# Side-chain changes in a minibinder for a hydrogenase maturation protease

The site on this Ignicoccus hydrogenase maturation protease posed a problem of mixed chemistry. Its largely helical surface set aliphatic and aromatic side chains among charged groups and exposed backbone. A binder had to cover the greasy parts without stranding polar atoms away from water.

Target sequence: MKVLAFIASSLHEQSYALLNLFEVELKDKLEEMGVKVVDASADAPTVVDLIKEANPEEIVLVGVSLSRKEPGVYVYKPKPKEVRDYYELATLARATLTGYLDISALIDGIQVFAPELLEKMIVVECVPPCKDLKEKVLEVLKAS

Starting binder, 63 residues: NREFEELMEELERVGSDSARNLLRYARLLYEHIVENGDEDDEETQIVLAILQRYADRIFAANQ

Structure prediction before any mutation:
């Protein structure tokens, strides 16, 4: 079974649009593909509980980013951050407070609570404009 | 520091992958507090609050 988890934020037009994309526009198609859709717009422990309920073999995490990268859709496996001392711990912990609905903060929170899920995860991150996001997500879901 | 020791003991007793990872983080915080003697530092208290929030979720899941 595969899980599609998305982060929708009312602070970003393109991010908020993910709610309609995944829970309305693509709902029937994703159900036909056997994909469970999870609204990941919550704190990391809550999101982990929702994902584990589906017992997935693969997780696709989708979000819109306002990072300084060039516009585009980026697909990658998350890399756990090294935490070797208090200062690295504090950095990781504070990142989870900077944006409850931010994709980077959620990944950091999952690392703290359930790092084993990162091994099953593929991130699809969009830096606006997000013209190809729908097609890229479907491509990632089909390739696994 | 007694509260810290109790937190770490309970995480050790639970023994899950999440509990062991969180225990490692709690030890880093504890060592920092002991070395610097500053339990009242704002950053230290924020990190502690985050660890306690995750620990509470682990404890609830283990009931």
């Amino acid at each position: 079974m595969k899980v599609l988890a998305f982060i929708a934020s009312s602070l970003h037009e393109q991010s908020y649009a993910l709610l309609n994309l995944f829970e309305v526009e693509l709902k029937d198609k994703l159900e036909e593909m056997g994909v469970k859709v999870v609204d990941a717009s919550a704190d990391a422990p809550t999101v982990v509980d929702l994902i584990k309920e589906a017992n997935p073999e693969e997780i696709v995490l989708v979000g819109v980013s306002l990072s300084r990268k060039e516009p585009g859709v980026y697909v990658y496996k998350p890399k756990p951050k090294e935490v070797r001392d208090y200062y690295e711990l504090a950095t990781l912990a504070r990142a989870t407070l900077t944006g409850y609905l931010d994709i980077s903060a959620l990944i950091d929170g999952i690392q703290v609570f359930a790092p084993e899920l990162l091994e099953k995860m593929i991130v699809v991150e969009c830096v606006p404009p997000c013209k190809d996001l729908k097609e890229k997500v479907l491509e990632v879901l089909k390739a696994s | 520091n007694r509260e810290f020791e109790e937190l770490m003991e309970e995480l050790e007793r639970v023994g899950s992958d999440s509990a062991r990872n969180l225990l490692r983080y709690a030890r880093l915080l504890y060592e920092h507090i002991v070395e610097n003697g500053d339990e009242d530092d704002e950053e230290t208290q924020i990190v502690l609050a985050i660890l306690q929030r995750y620990a509470d979720r682990i404890f609830a899941a283990n009931q």

Every structure and binding outcome here was a computer prediction, and none was measured. The binder met the target through its second and third helices. Each mutant was made from the best design so far and compared with it, and changes were carried forward only where stated. All changes refer to binder residues.

## L51F

L51F gave a much poorer predicted binder. In helix 3, L51 had only grazed target L89, and phenylalanine found no lasting contact. Binder E43 lost its hydrogen bond to target Y86, and binder V47 came off target L89, suggesting that the bulkier ring disturbed its neighbours.

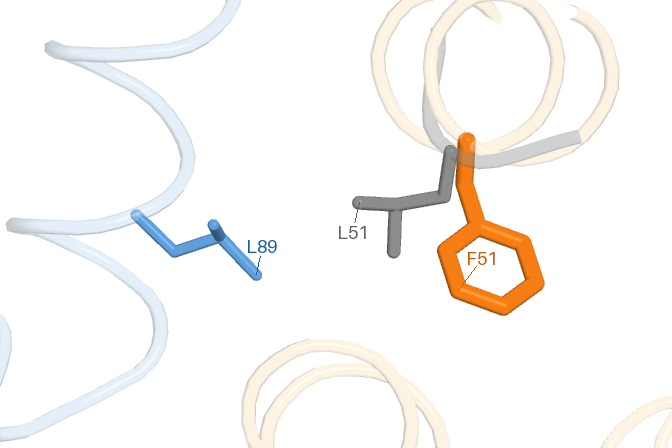
L51F near target L89, with the old side chain gray, the new one orange and target residues blue. Dashes in these pictures mark polar contacts in a single prediction; only those that persist from model to model count as bonds in the text.

## Y25R

Y25R was predicted to be very harmful. The helix 2 tyrosine had rested on target V83, L89 and V112, and the mutant could not be placed reliably. A flexible, charged arginine was probably a poor substitute for a ring on this hydrophobic patch.

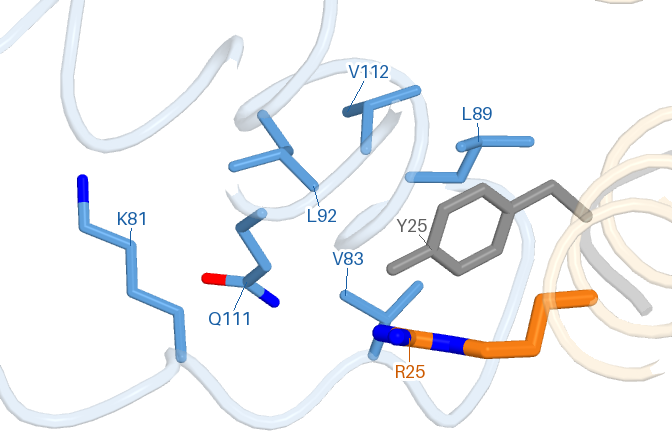
Y25R overlaid on the earlier design's pose, with target V83, L89, L92 and V112.

## L28D + Y54I

With L28D + Y54I, the design became a far poorer predicted binder. L28 in helix 2 had lain against target R84 and D85, and Y54 in helix 3 against target P45, V112 and F113. No trustworthy pose emerged. Either an acid beside target D85 or the loss of the broad ring could have been responsible.

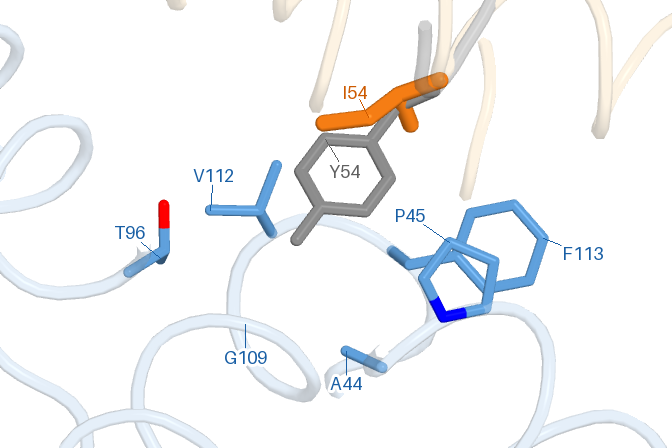
Y54I overlaid on the earlier design's pose, with target P45, G109, V112 and F113.

## L28R

L28R alone was predicted to be strongly harmful. Leucine's contacts with target R84 and D85 gave way to an uncertain pose. Although those neighbours were charged, the position may have needed nonpolar packing against their carbon atoms more than a charge of its own.

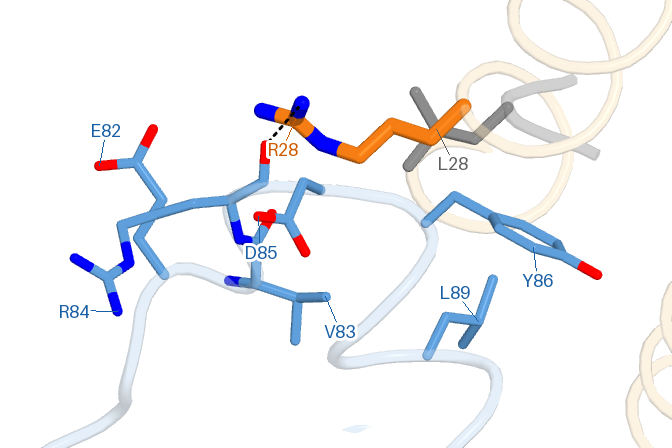
L28R among target V83, R84, D85, Y86 and L89.

## E43I + R53D

The helix 3 pair E43I + R53D made a poorer predicted binder. Binder E43 had packed on target Y86 and A90, hydrogen-bonded to Y86 and formed a salt bridge with target R94; isoleucine merely brushed them. R53 had paired with target D43, whereas aspartate only skimmed target P45. A new hydrogen bond from binder T44 to target Y86 apparently could not offset these losses, whose separate costs were unknown.

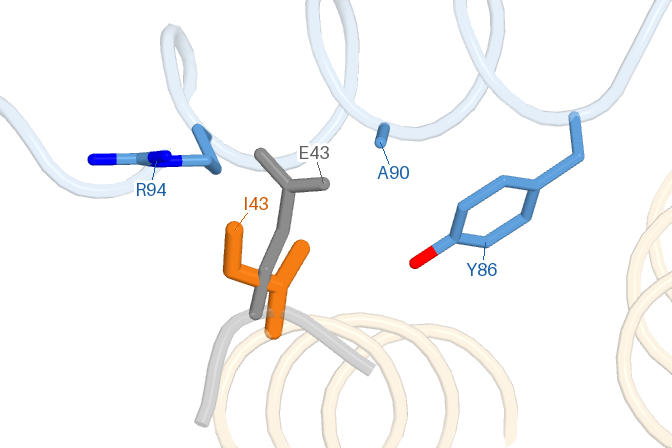
E43I with target Y86, A90 and R94.

## Y25D

The prediction for Y25D was that it would be very harmful. As with arginine, the ring's packing on target V83, L89 and V112 was replaced by no dependable pose. Both charges had now fared badly here, which pointed to a need for hydrophobic surface.

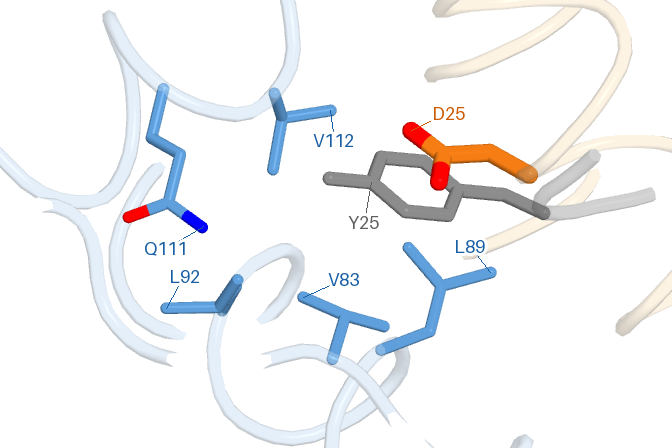
Y25D with target V83, L89, L92, Q111 and V112.

## E43W + R57Y

E43W + R57Y was a much poorer predicted binder. Tryptophan lay against target R94 without glutamate's salt bridge or its hydrogen bond to target Y86. In helix 3, R57 had engaged target D43, P45, T46 and F113; tyrosine instead touched target V48 and hydrogen-bonded to target K52. The binder shifted, and its S18 and N21 lost their hydrogen bonds to the target backbone. Either large ring might have displaced it.

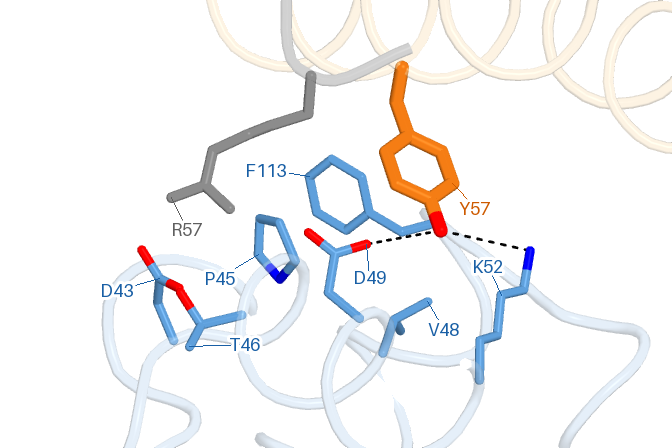
R57Y with target D43, P45, T46, V48, K52 and F113.

## T44V

T44V was predicted to be helpful, and the mutant became the best design so far. The helix 3 threonine had scarcely reached target Y86, but valine packed against it. Swapping a hydroxyl for a methyl kept the branched shape and probably gave the aromatic ring a better nonpolar partner.

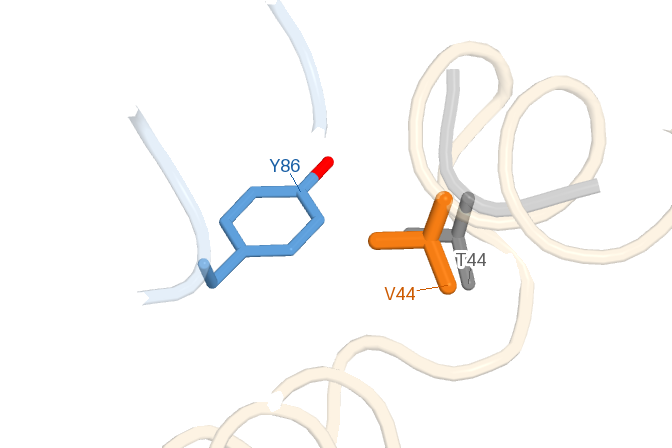
T44V beside target Y86.

## I50Q

I50Q produced a far poorer predicted binder. In helix 3, isoleucine had covered target A93 and L97. Glutamine kept L97 and hydrogen-bonded to target T96, but left A93, while binder R57 lost polar links to target D43 and T46. The new hydrogen bond seemed poor compensation for a snug aliphatic fit.

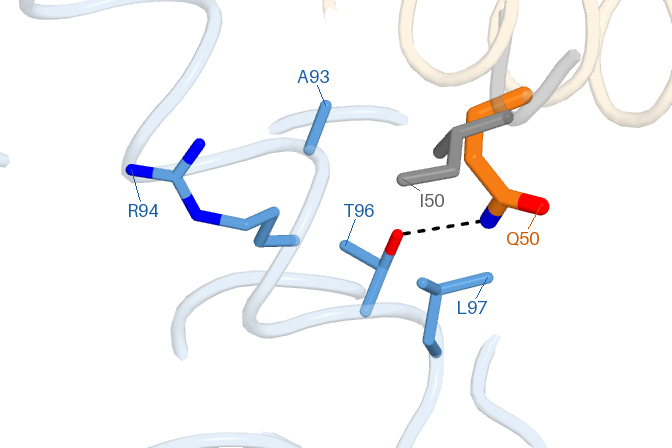
I50Q with target A93, R94, T96 and L97.

## I58Y

I58Y was predicted to be severely harmful. Late in helix 3, isoleucine had leaned on target F113, where tyrosine made no persistent contact. Despite small gains elsewhere, binder S18 and N21 lost hydrogen bonds to the backbone of target F113 and Q111. The larger side chain may have unsettled the fit around that stretch.

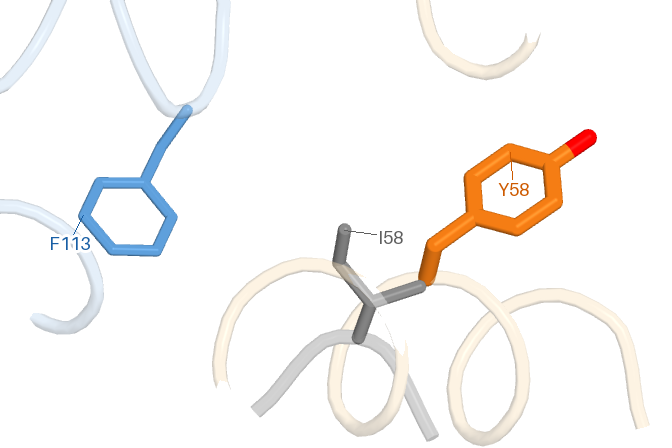
I58Y beside target F113.

## L28I + R57H

Together, L28I + R57H gave a better predicted binder, and both joined T44V in the best design so far. Leucine had touched target V83, R84 and D85; isoleucine kept D85 and reached the hydrophobic L89. Histidine gave up arginine's salt bridges to target D43 and D49 and its hydrogen bond to T46. It still packed on target P45 and F113, and it both touched and hydrogen-bonded to D49. Binder S18 also gained packing on target F113. A closer fit may have outweighed the lost charge pairs, but neither change was tried alone.

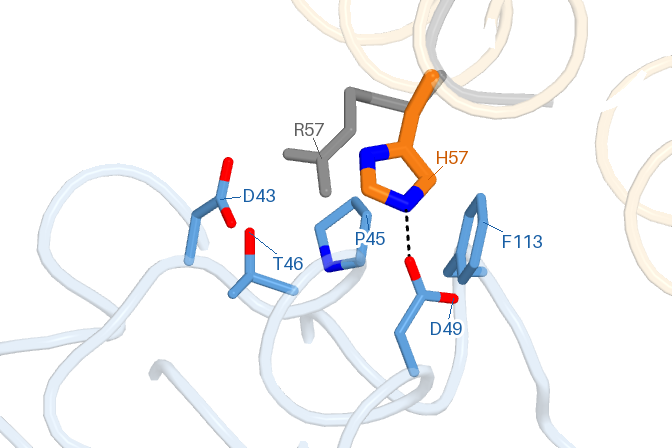
R57H with target D43, P45, T46, D49 and F113.

## I50F

A much poorer predicted binder resulted from I50F. Beyond isoleucine's partners, target A93 and L97, the ring reached target L89, L92, T96, V112 and F113. However, the pose moved, and binder S18 and N21 lost hydrogen bonds to the target backbone. The extra bulk probably forced a less favorable arrangement, despite the wider contact.

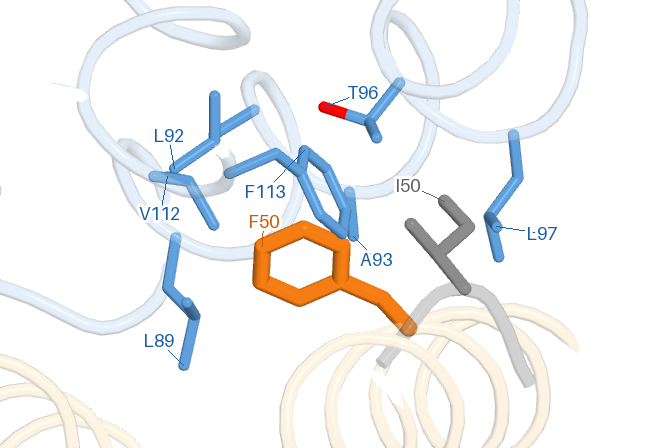
I50F among target L89, L92, A93, T96, L97, V112 and F113.

## E10R

E10R was predicted to be harmless, with no clear gain, and was not kept. Neither residue at this helix 1 position stayed in contact with the target, which likely explained why reversing the charge mattered so little.

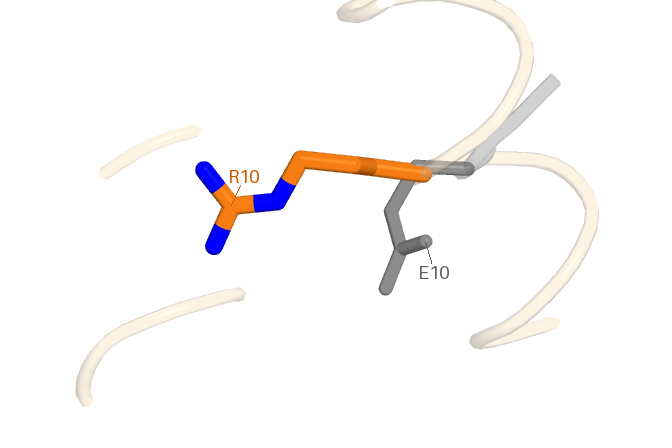
E10R, with no target residue near enough to be drawn.

## V14I + S18E

V14I + S18E left predicted binding about the same and was set aside. Position 14, in helix 1, stayed clear of the target. In helix 2, S18 had packed on target F113 and hydrogen-bonded to its backbone. Glutamate kept the packing and traded that bond for a salt bridge with target K52, though it sat near the like-charged target E116. Binder N21 lost its bonds to the target backbone. Gains and losses may have cancelled.

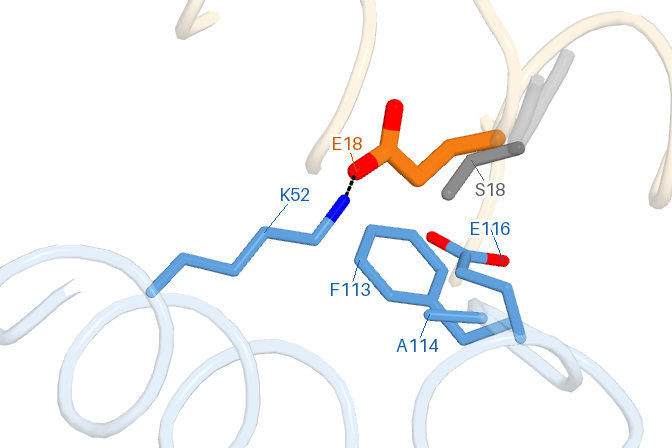
S18E with target K52, F113, A114 and E116.

## S18D + L29M

S18D + L29M was predicted to be highly harmful. Aspartate also paired with target K52 and lay near E116, but it kept neither of serine's interactions with target F113. In helix 2, methionine retained leucine's contact with target Y86 and added L89, while binder V44 lost its backbone hydrogen bond to Y86. The shorter acid was a plausible cause, though this mutant could not separate the changes.

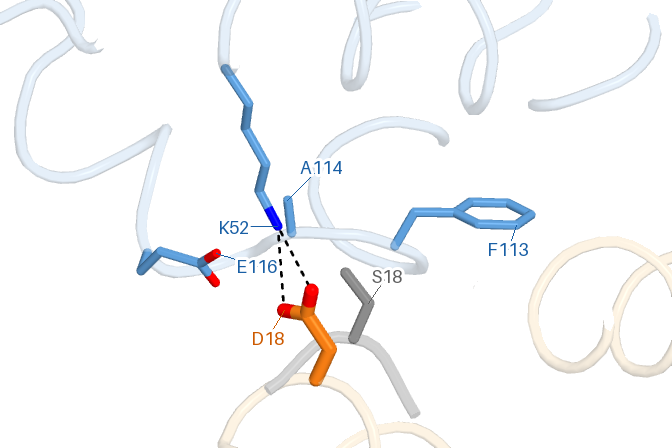
S18D with target K52, F113, A114 and E116.

## A61K

The A61K mutant was neither a better nor a poorer predicted binder, so it was not retained. Near the end of helix 3, alanine had made no regular contact, while lysine touched target D49 and formed a salt bridge with it. At this edge, competition from water may have left the pair with little net value.

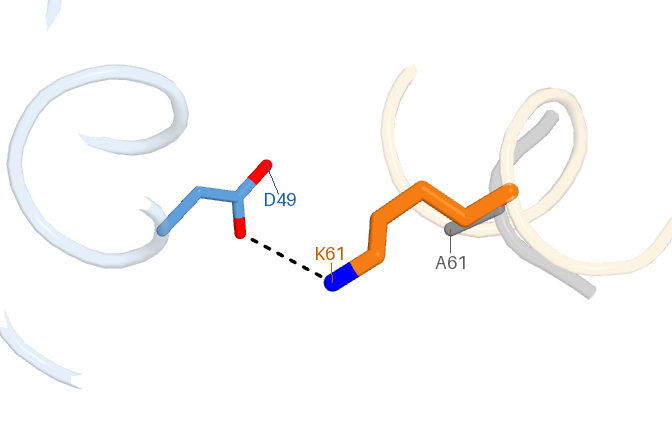
A61K beside target D49.

## S18L

S18L yielded a far poorer predicted binder. Leucine packed on target F113 and A114, but its side chain could not replace serine's hydrogen bond. Binder N21 and Y54 also lost their links to target Q111 and G109. Packing alone appeared insufficient here, since the tolerated glutamate had supplied a polar interaction as well.

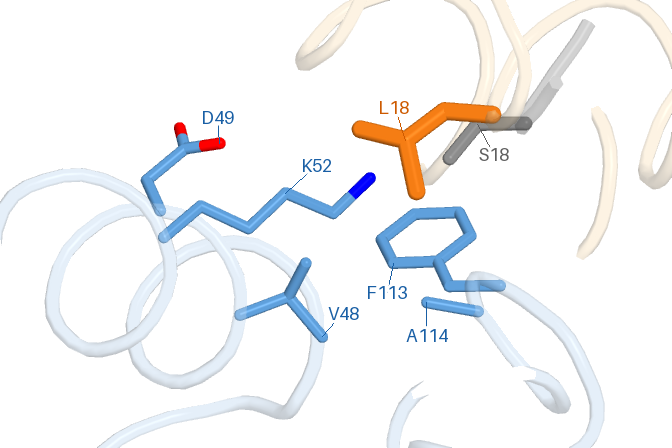
S18L with target V48, K52, F113 and A114.

## L7I + S18D

L7I + S18D was predicted to be very harmful. Position 7, in helix 1, made no sustained target contact before or after. Aspartate again exchanged serine's hold on target F113 for a salt bridge with K52, close to E116, and binder H57 also came off F113. A second poor result cast more suspicion on S18D, although it was never tested alone.

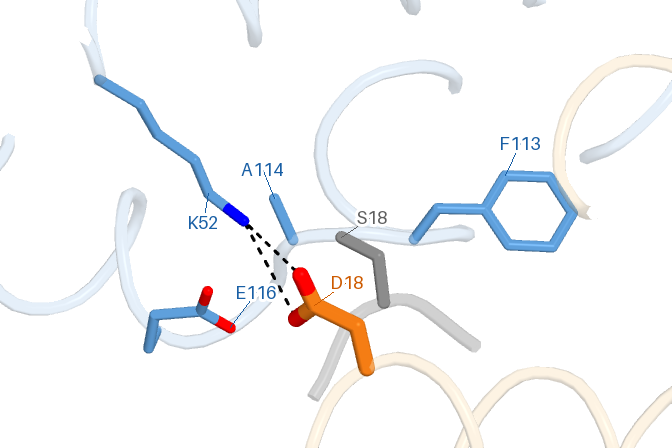
S18D in this mutant, with target K52, F113, A114 and E116.

## L29G

L29G made the design a poorer predicted binder. Leucine had packed on target Y86, while glycine hardly touched Y86 or L89. Binder I28 and V47 picked up contact with Y86, but V47 left target A93. Removing the side chain probably weakened the cover of the ring, and glycine may also have loosened helix 2.

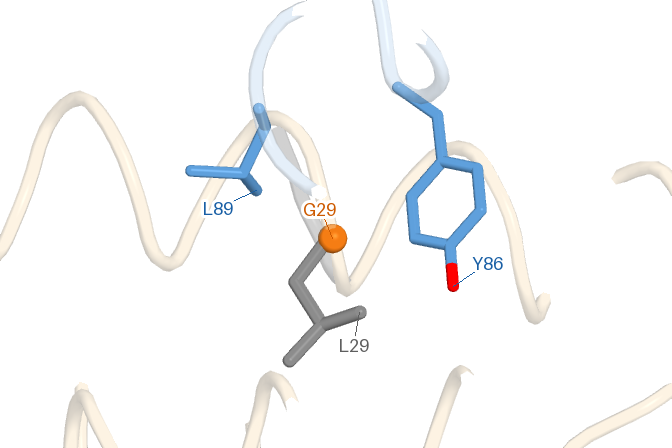
L29G with target Y86 and L89.

## What this target wants from a binder

The best design overall carried L28I + T44V + R57H. It was a much better predicted binder than the start, and its interface was modelled with confidence.

Final sequence: NREFEELMEELERVGSDSARNLLRYARILYEHIVENGDEDDEEVQIVLAILQRYADHIFAANQ

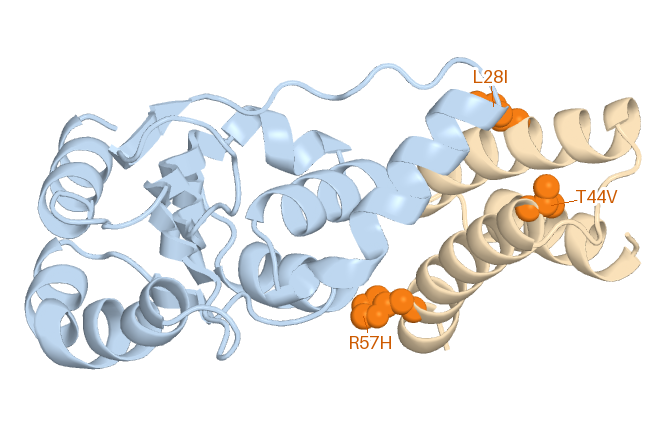
The whole final complex, with the target pale blue, the binder pale orange and the side chains that differ from the start as orange spheres.

The predictions favored well-fitted hydrophobic cover. Binder Y25 laid its ring on target V83, L89 and V112, with aliphatic I28 also meeting L89. Binder L29, H32 and V44 surrounded target Y86, where valine did better than threonine. Aliphatic V47 and I50 followed the target helix from L89 to L97, while aromatic Y54 and aliphatic I58 rested on target F113.

The favored polar groups combined hydrogen bonding with packing. Binder S18 and N21 bonded to the backbone of target Q111 to F113, binder E43 to target Y86, and binder H57 to target D49. Mutants that replaced E43 with a hydrophobic residue fared worse, though each carried a second change.

The predictions argued against charge at binder positions 25 and 28, glutamine at 50, glycine at 29, and aromatic rings at 50, 51 and 58. At 18, leucine and probably aspartate were best avoided, while glutamate was tolerated. Added contacts, even salt bridges, did not by themselves improve predicted binding, and the gains came from modest changes that kept the surrounding fit largely intact.